The surface this nanobody covers is a set of beta strands and their bordering loops on an alpha-galactosidase NEW3 domain-containing protein from Lentisphaerota. The sequence shown may be just one domain of that protein. Every structure and effect on binding described here was computed, and none has been tested at the bench.

Target sequence: MKTLIAICMMMTLITASGCWSSTSSQGGIVAADETFSITVPSSSTIKQGEVATVAVTLNRGAAFKQDVQVDIKADGISVTPKYIMVKASEKPEAKVQISVAKDAALGDYIVNVKATPATGKSASTACTVKVVSP

Starting nanobody: EVQLVESGGGVVQPGGSLRLSCAASGFTDSDSNLYWYRQAAGIERELIATIFDDGITEYVDSVKGRFTISRDNSENTMYLQMNSLRAEDTGLYYCARTISLSWSRLYWGQGTLVTVSS

Structure prediction before any mutation:
Amino acid sequence: MKTLIAICMMMTLITASGCWSSTSSQGGIVAADETFSITVPSSSTIKQGEVATVAVTLNRGAAFKQDVQVDIKADGISVTPKYIMVKASEKPEAKVQISVAKDAALGDYIVNVKATPATGKSASTACTVKVVSP
Amino acid sequence: EVQLVESGGGVVQPGGSLRLSCAASGFTDSDSNLYWYRQAAGIERELIATIFDDGITEYVDSVKGRFTISRDNSENTMYLQMNSLRAEDTGLYYCARTISLSWSRLYWGQGTLVTVSS
């Protein structure tokens, strides 16, 4: 059942109504069983003028030993950092701050996340951010 | 004025198929990522499929292998082929896109209803 996947996201800052769901994408070299996946929350709700932290989780298959560059792209809302190198020796979670200006337009924004290994297939996923009034 | 219009929803039995269409008009930038969302009653919209401007596709696990997103750039139309439909696929299906690749704010269609029931 999909509810087990949502539990792997343990960031309490974004555990409101949409944070139980997560979205994942697989990359790497499937034929060699050298795979990874990249996981983010499916959605987040952030008030104008506030900042939220979103966890980006890299799940490595046992044979996947590469470093992975993670690129985070959004405009109209601010993300920090925009680039992360997740080393094979590092813990599998990185934190991304999403900052919403007080005058940001209300509505939904897509935050694209792309994870690229040195060799093999990249993986892409996205978080949908709802900007609401305070 | 930008517009997204979904069509192709309907009532279908479990195991059946539907093909949804999303026609776009009024957008000045043809290079954009395209998205399908669904919304079950009482739940927030959920992203289920993406097609990037380079043709790469992504799916959530619950639809992977059953749903196929595609695009026809010459017709400004996106499609969602839904096979092996289940009762839990019931909901409003929305297409979405940004105004351009350099802007993350989403524009939505009105939705098309899919009902999977025996």

Residues are numbered sequentially along each chain, without an antibody scheme. In the starting model, the binder's CDR3 loop made backbone hydrogen bonds from Ser104 to target Asp75 and Ile110, and from Leu106 to target Asp108. Both residues touched Ile110, as did Tyr35 of CDR1, while CDR2 lay against target Ser124. Each variant was made from, and compared with, the best design so far, called the baseline.

Changing serine 102 to tyrosine in CDR3 left predicted binding about the same. Both residues only grazed target Asp75, so the added ring found little to do, and serine stayed.

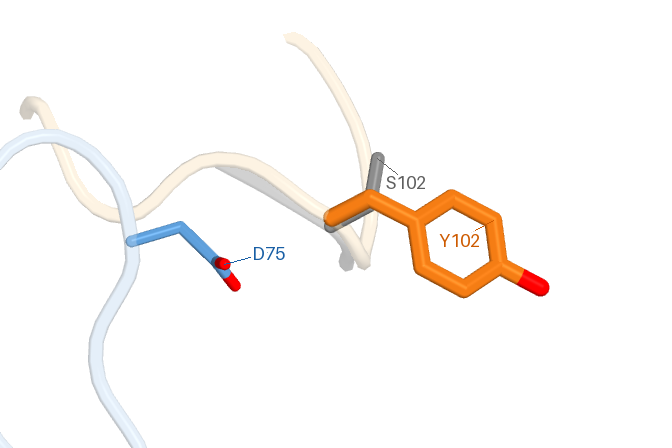
Serine 102 to tyrosine near target Asp75, with the old side chain in gray, the new one in orange and the target in blue. Only one of the repeated predictions is pictured each time, with dashes for its possible hydrogen bonds; some don't hold up in repeat predictions, and the text doesn't count them.

Serine 104 to arginine, also in CDR3, brought a large predicted loss. Serine had nestled among target Ala74, Asp75, Tyr109 and Ile110, hydrogen bonding to the target backbone. The variant could not be placed reliably, perhaps because arginine was too long for that niche.

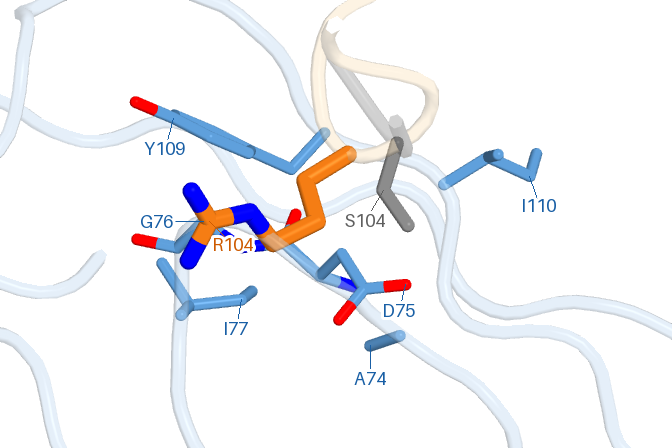
Serine 104 to arginine, overlaid on the earlier pose among target Ala74, Asp75, Tyr109 and Ile110.

In CDR2, tyrosine 59 to asparagine made no appreciable difference to predicted binding. Tyrosine had merely brushed target Ser24 and asparagine held no consistent contact, so there was apparently little to lose.

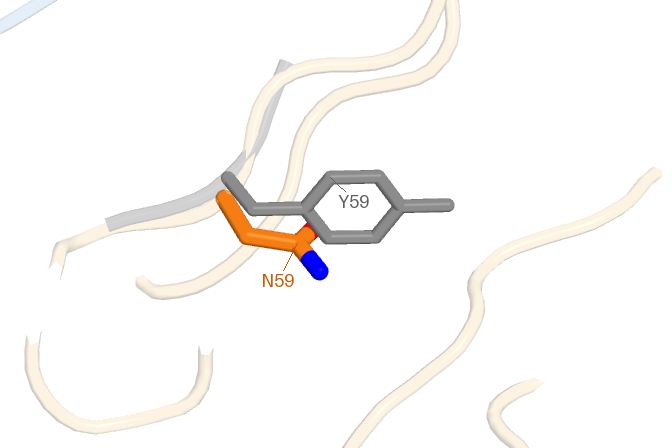
Tyrosine 59 to asparagine, with no target residue close enough to show.

With leucine 106 to tyrosine in CDR3, predicted binding was much weaker. Leucine had rested against target Asp108 and Ile110, whereas the variant had no convincing binding mode. A bulky ring may have been hard to fit beside the backbone hydrogen bond to Asp108.

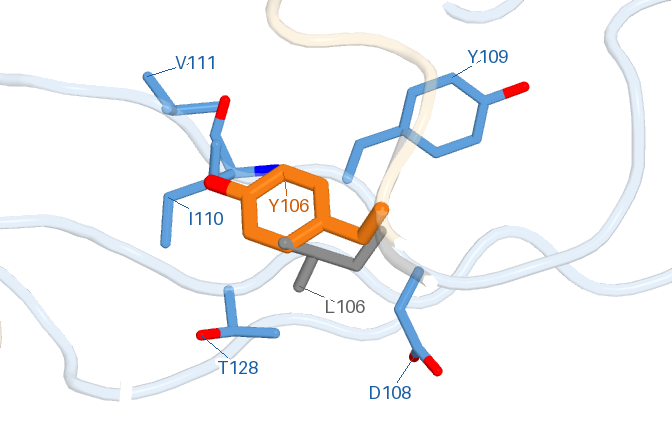
Leucine 106 to tyrosine, overlaid on the earlier pose near target Asp108, Tyr109 and Ile110.

Leucine 106 to lysine made a far poorer predicted binder, again without a dependable position on the target. Lysine is slimmer than tyrosine, but its charged chain was probably a poor replacement for leucine's branched hydrocarbon beside target Ile110.

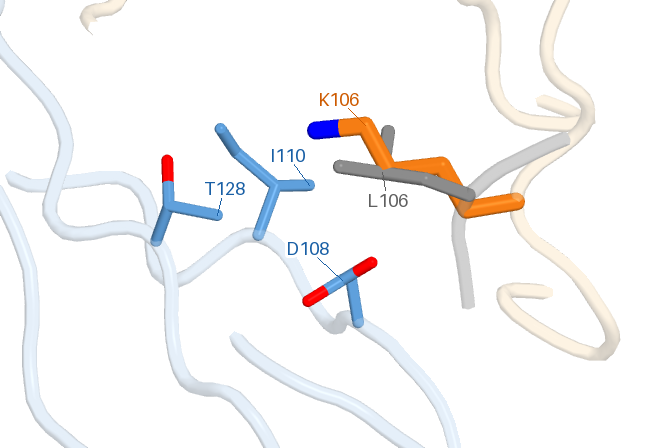
Leucine 106 to lysine, overlaid on the earlier pose near target Asp108, Ile110 and Thr128.

Threonine 98 to asparagine, at the base of CDR3, left the nanobody much less likely to bind, by the model. Threonine had only a glancing contact with target Ile110, yet the variant could not be docked with confidence. The contacts do not explain this, though threonine may help shape the loop.

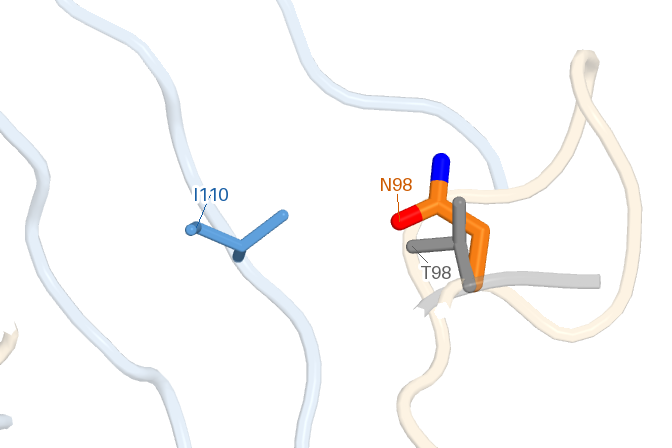
Threonine 98 to asparagine beside target Ile110.

Changing tyrosine 35 to tryptophan in CDR1 caused the modelled interface to deteriorate sharply. Tyrosine had leaned on target Ile110, and no reliable arrangement emerged with tryptophan. Being aromatic was seemingly not enough, and the double ring may have been too wide.

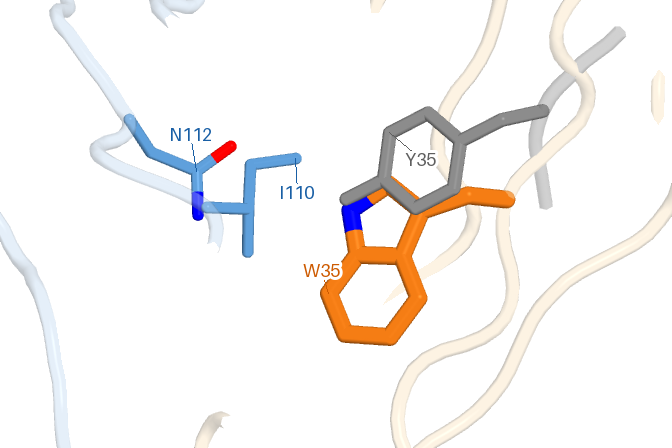
Tyrosine 35 to tryptophan beside target Ile110 and Asn112.

Serine 104 to glycine kept predicted binding roughly level. Glycine retained the backbone-to-backbone bond with target Ile110 but gave up serine's other contacts. The binder shifted, losing some packing on target Gly76 and Ser124, while its Leu101, Ser102 and Trp103 gained contacts with target Asp75, Asn112 and Lys73, respectively. These changes may have cancelled out, and the baseline kept serine.

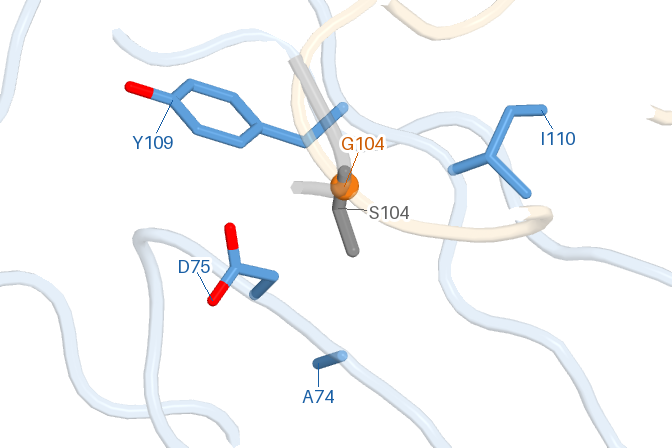
Serine 104 to glycine among target Ala74, Asp75, Tyr109 and Ile110.

Serine 104 to tyrosine greatly weakened predicted binding. The snug fit between target Asp75 and Ile110 gave way to an uncertain placement. Tyrosine has a hydroxyl as serine does, and the tolerated glycine has none, which suggests that size was the main constraint.

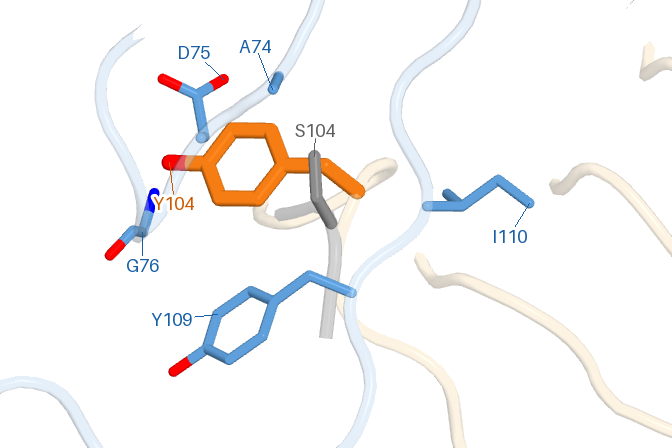
Serine 104 to tyrosine, overlaid on the earlier pose among target Ala74, Asp75, Tyr109 and Ile110.

Tyrosine 35 to leucine was a large predicted loss. Although leucine is a plausible hydrophobic partner for target Ile110, no trustworthy complex resulted. With both a larger and a smaller replacement faring badly, the site appeared to depend on tyrosine's particular shape or its hydroxyl.

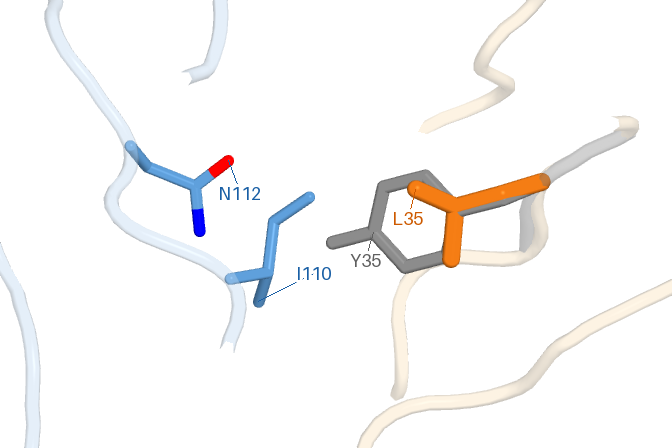
Tyrosine 35 to leucine, overlaid on the earlier pose beside target Ile110 and Asn112.

Tryptophan 103 to asparagine in CDR3 gave a better predicted binder, which became the baseline. Tryptophan had pressed against target Asp75 and Gly76, while asparagine only skimmed those residues and Tyr109. Binder Glu58 also lost its hydrogen bond to target Ser25, and binder Ser104 its packing on target Ala74 and Tyr109. These losses do not explain the gain, although the large indole may have sat awkwardly against the target loop.

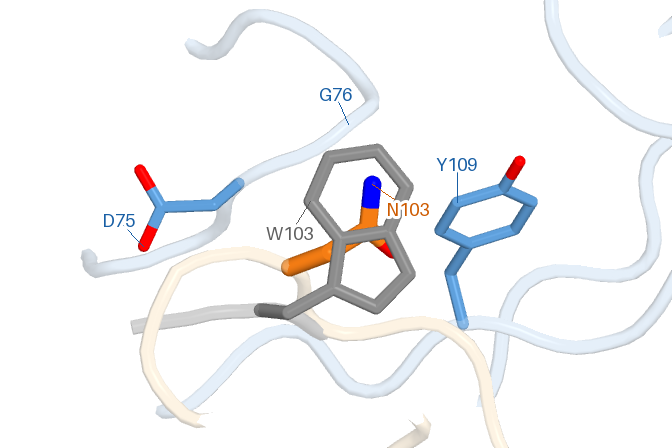
Tryptophan 103 to asparagine near target Asp75, Gly76 and Tyr109.

On that baseline, serine 104 to leucine made predicted binding far weaker. In a shifted pose, leucine lay against target Lys73, Ala74 and Asp75 and kept the backbone-to-backbone bond with Ile110. Serine's other hydrogen bonds and its packing on Ile110 disappeared. As with arginine and tyrosine, the side chain was probably too big to sit where serine had.

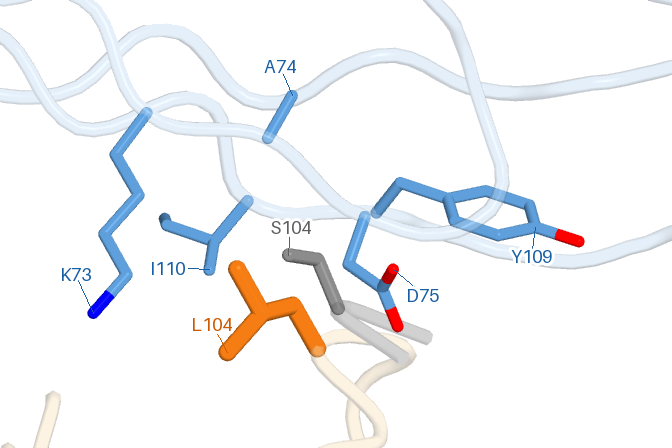
Serine 104 to leucine among target Lys73, Ala74, Asp75, Tyr109 and Ile110.

The substitution of leucine 106 to asparagine produced a steep predicted loss. In this baseline leucine touched target Asp108, Tyr109 and Ile110, and with asparagine the binder's placement became unreliable. Together with tyrosine and lysine, this pointed to a need for a medium-sized, nonpolar side chain.

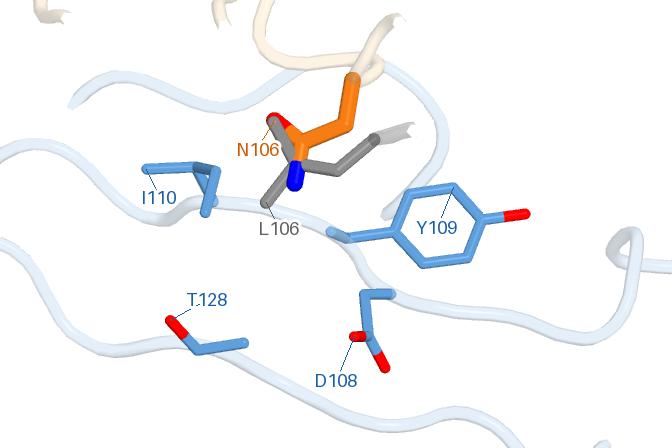
Leucine 106 to asparagine near target Asp108, Tyr109, Ile110 and Thr128.

With asparagine 103 to leucine, the modelled interface improved, and the substitution was carried forward. Leucine itself hardly reached target Asp75, but the binder moved. Its Phe52 settled against target Ser124, its Glu58 regained the bond to target Ser25, and its Leu101 made a backbone hydrogen bond to target Lys73. Binder Ser104 lost its backbone-to-backbone bond with Asp75, and binder Arg105 left target Ala105. The benefit may have come from this repositioning more than from leucine's own contact.

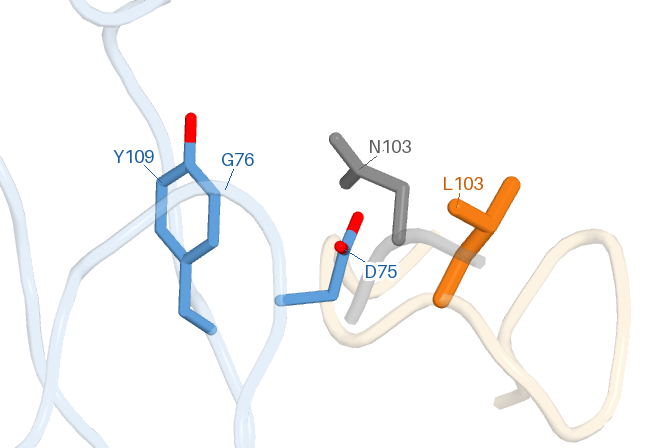
Asparagine 103 to leucine near target Asp75, Gly76 and Tyr109.

Arginine 105 to leucine in CDR3 was about neutral for predicted binding. Arginine's hydrogen bond to the backbone of target Leu106 vanished, but leucine still rested on target Tyr109 and added contact with Gly107. It looked like an even trade, and arginine stayed.

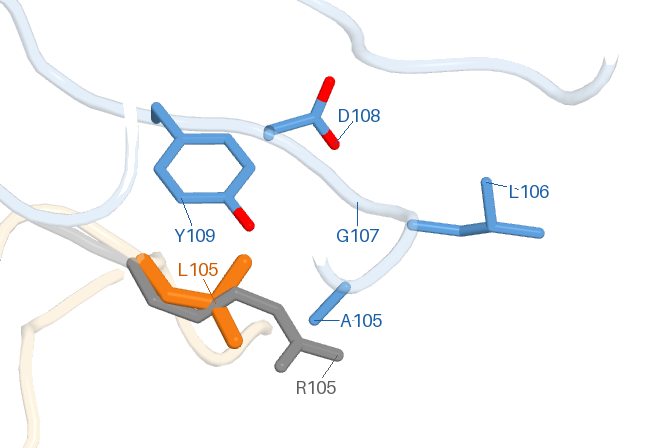
Arginine 105 to leucine beside target Ala105 through Tyr109.

Glutamate 58 to serine in CDR2 strengthened predicted binding and set a new baseline. Glutamate had hydrogen bonded to target Ser25 and touched Ser124. Serine instead bonded to the backbone of target Ser24 and to Thr125, against which it also packed. As the pose shifted, binder Tyr35 and Glu46 gained hydrogen bonds to target Asn112 and Ser21, respectively, and binder Leu47 met target Thr23. In exchange, binder Leu106 lost its bond and packing with target Asp108, and binder Ser104 lost contact with target Ala74. A short, uncharged side chain plausibly let the nanobody sit closer to these serine- and threonine-rich strands.

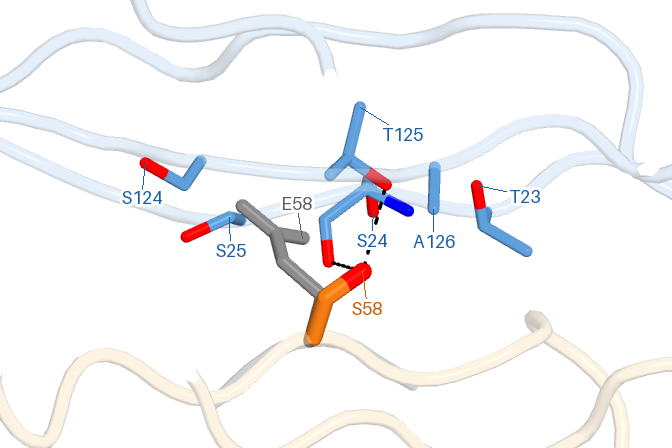
Glutamate 58 to serine, with the old binder overlaid on the new pose near target Ser24, Ser25, Ser124 and Thr125.

The best design overall carried two substitutions, glutamate 58 to serine and tryptophan 103 to leucine, the latter by way of asparagine. It was a far better predicted binder than the start, with a confidently modelled interface.

Final nanobody: EVQLVESGGGVVQPGGSLRLSCAASGFTDSDSNLYWYRQAAGIERELIATIFDDGITSYVDSVKGRFTISRDNSENTMYLQMNSLRAEDTGLYYCARTISLSLSRLYWGQGTLVTVSS

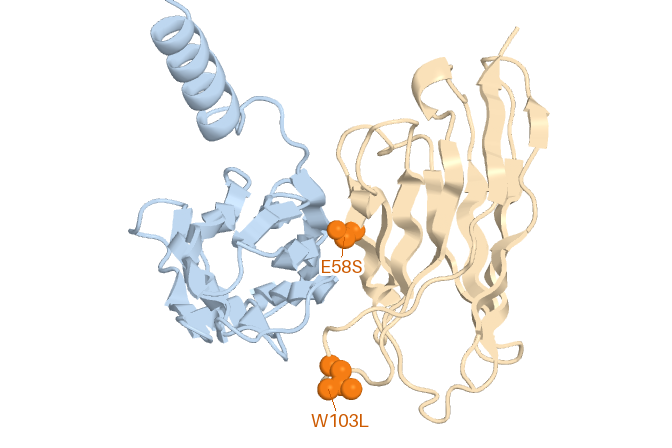
The whole final complex, with the target in pale blue, the binder in pale orange and the side chains that differ from the start as orange spheres.

For this target, the predictions favor a binder that surrounds Ile110 with three well-fitted residues: tyrosine at 35, leucine at 106 and a very small residue at 104, where serine can also hydrogen bond to the target backbone. Along the polar strands they favor a short hydroxyl side chain at binder position 58 over glutamate. At 103 they prefer leucine to asparagine, and asparagine to tryptophan. The final model also drew on positions that were never varied: binder Phe52 against target Ser124, binder Tyr37 bonded to target Thr128, and salt bridges from binder Glu44 and Asp54 to target Lys130 and Lys114.

Binder positions 59, 102 and 105 each tolerated the one substitution tried. The predictions argue against bulk at 104, aromatic, charged or polar replacements at 106, tryptophan or leucine at 35, and asparagine in place of Thr98, however little that threonine seemed to touch.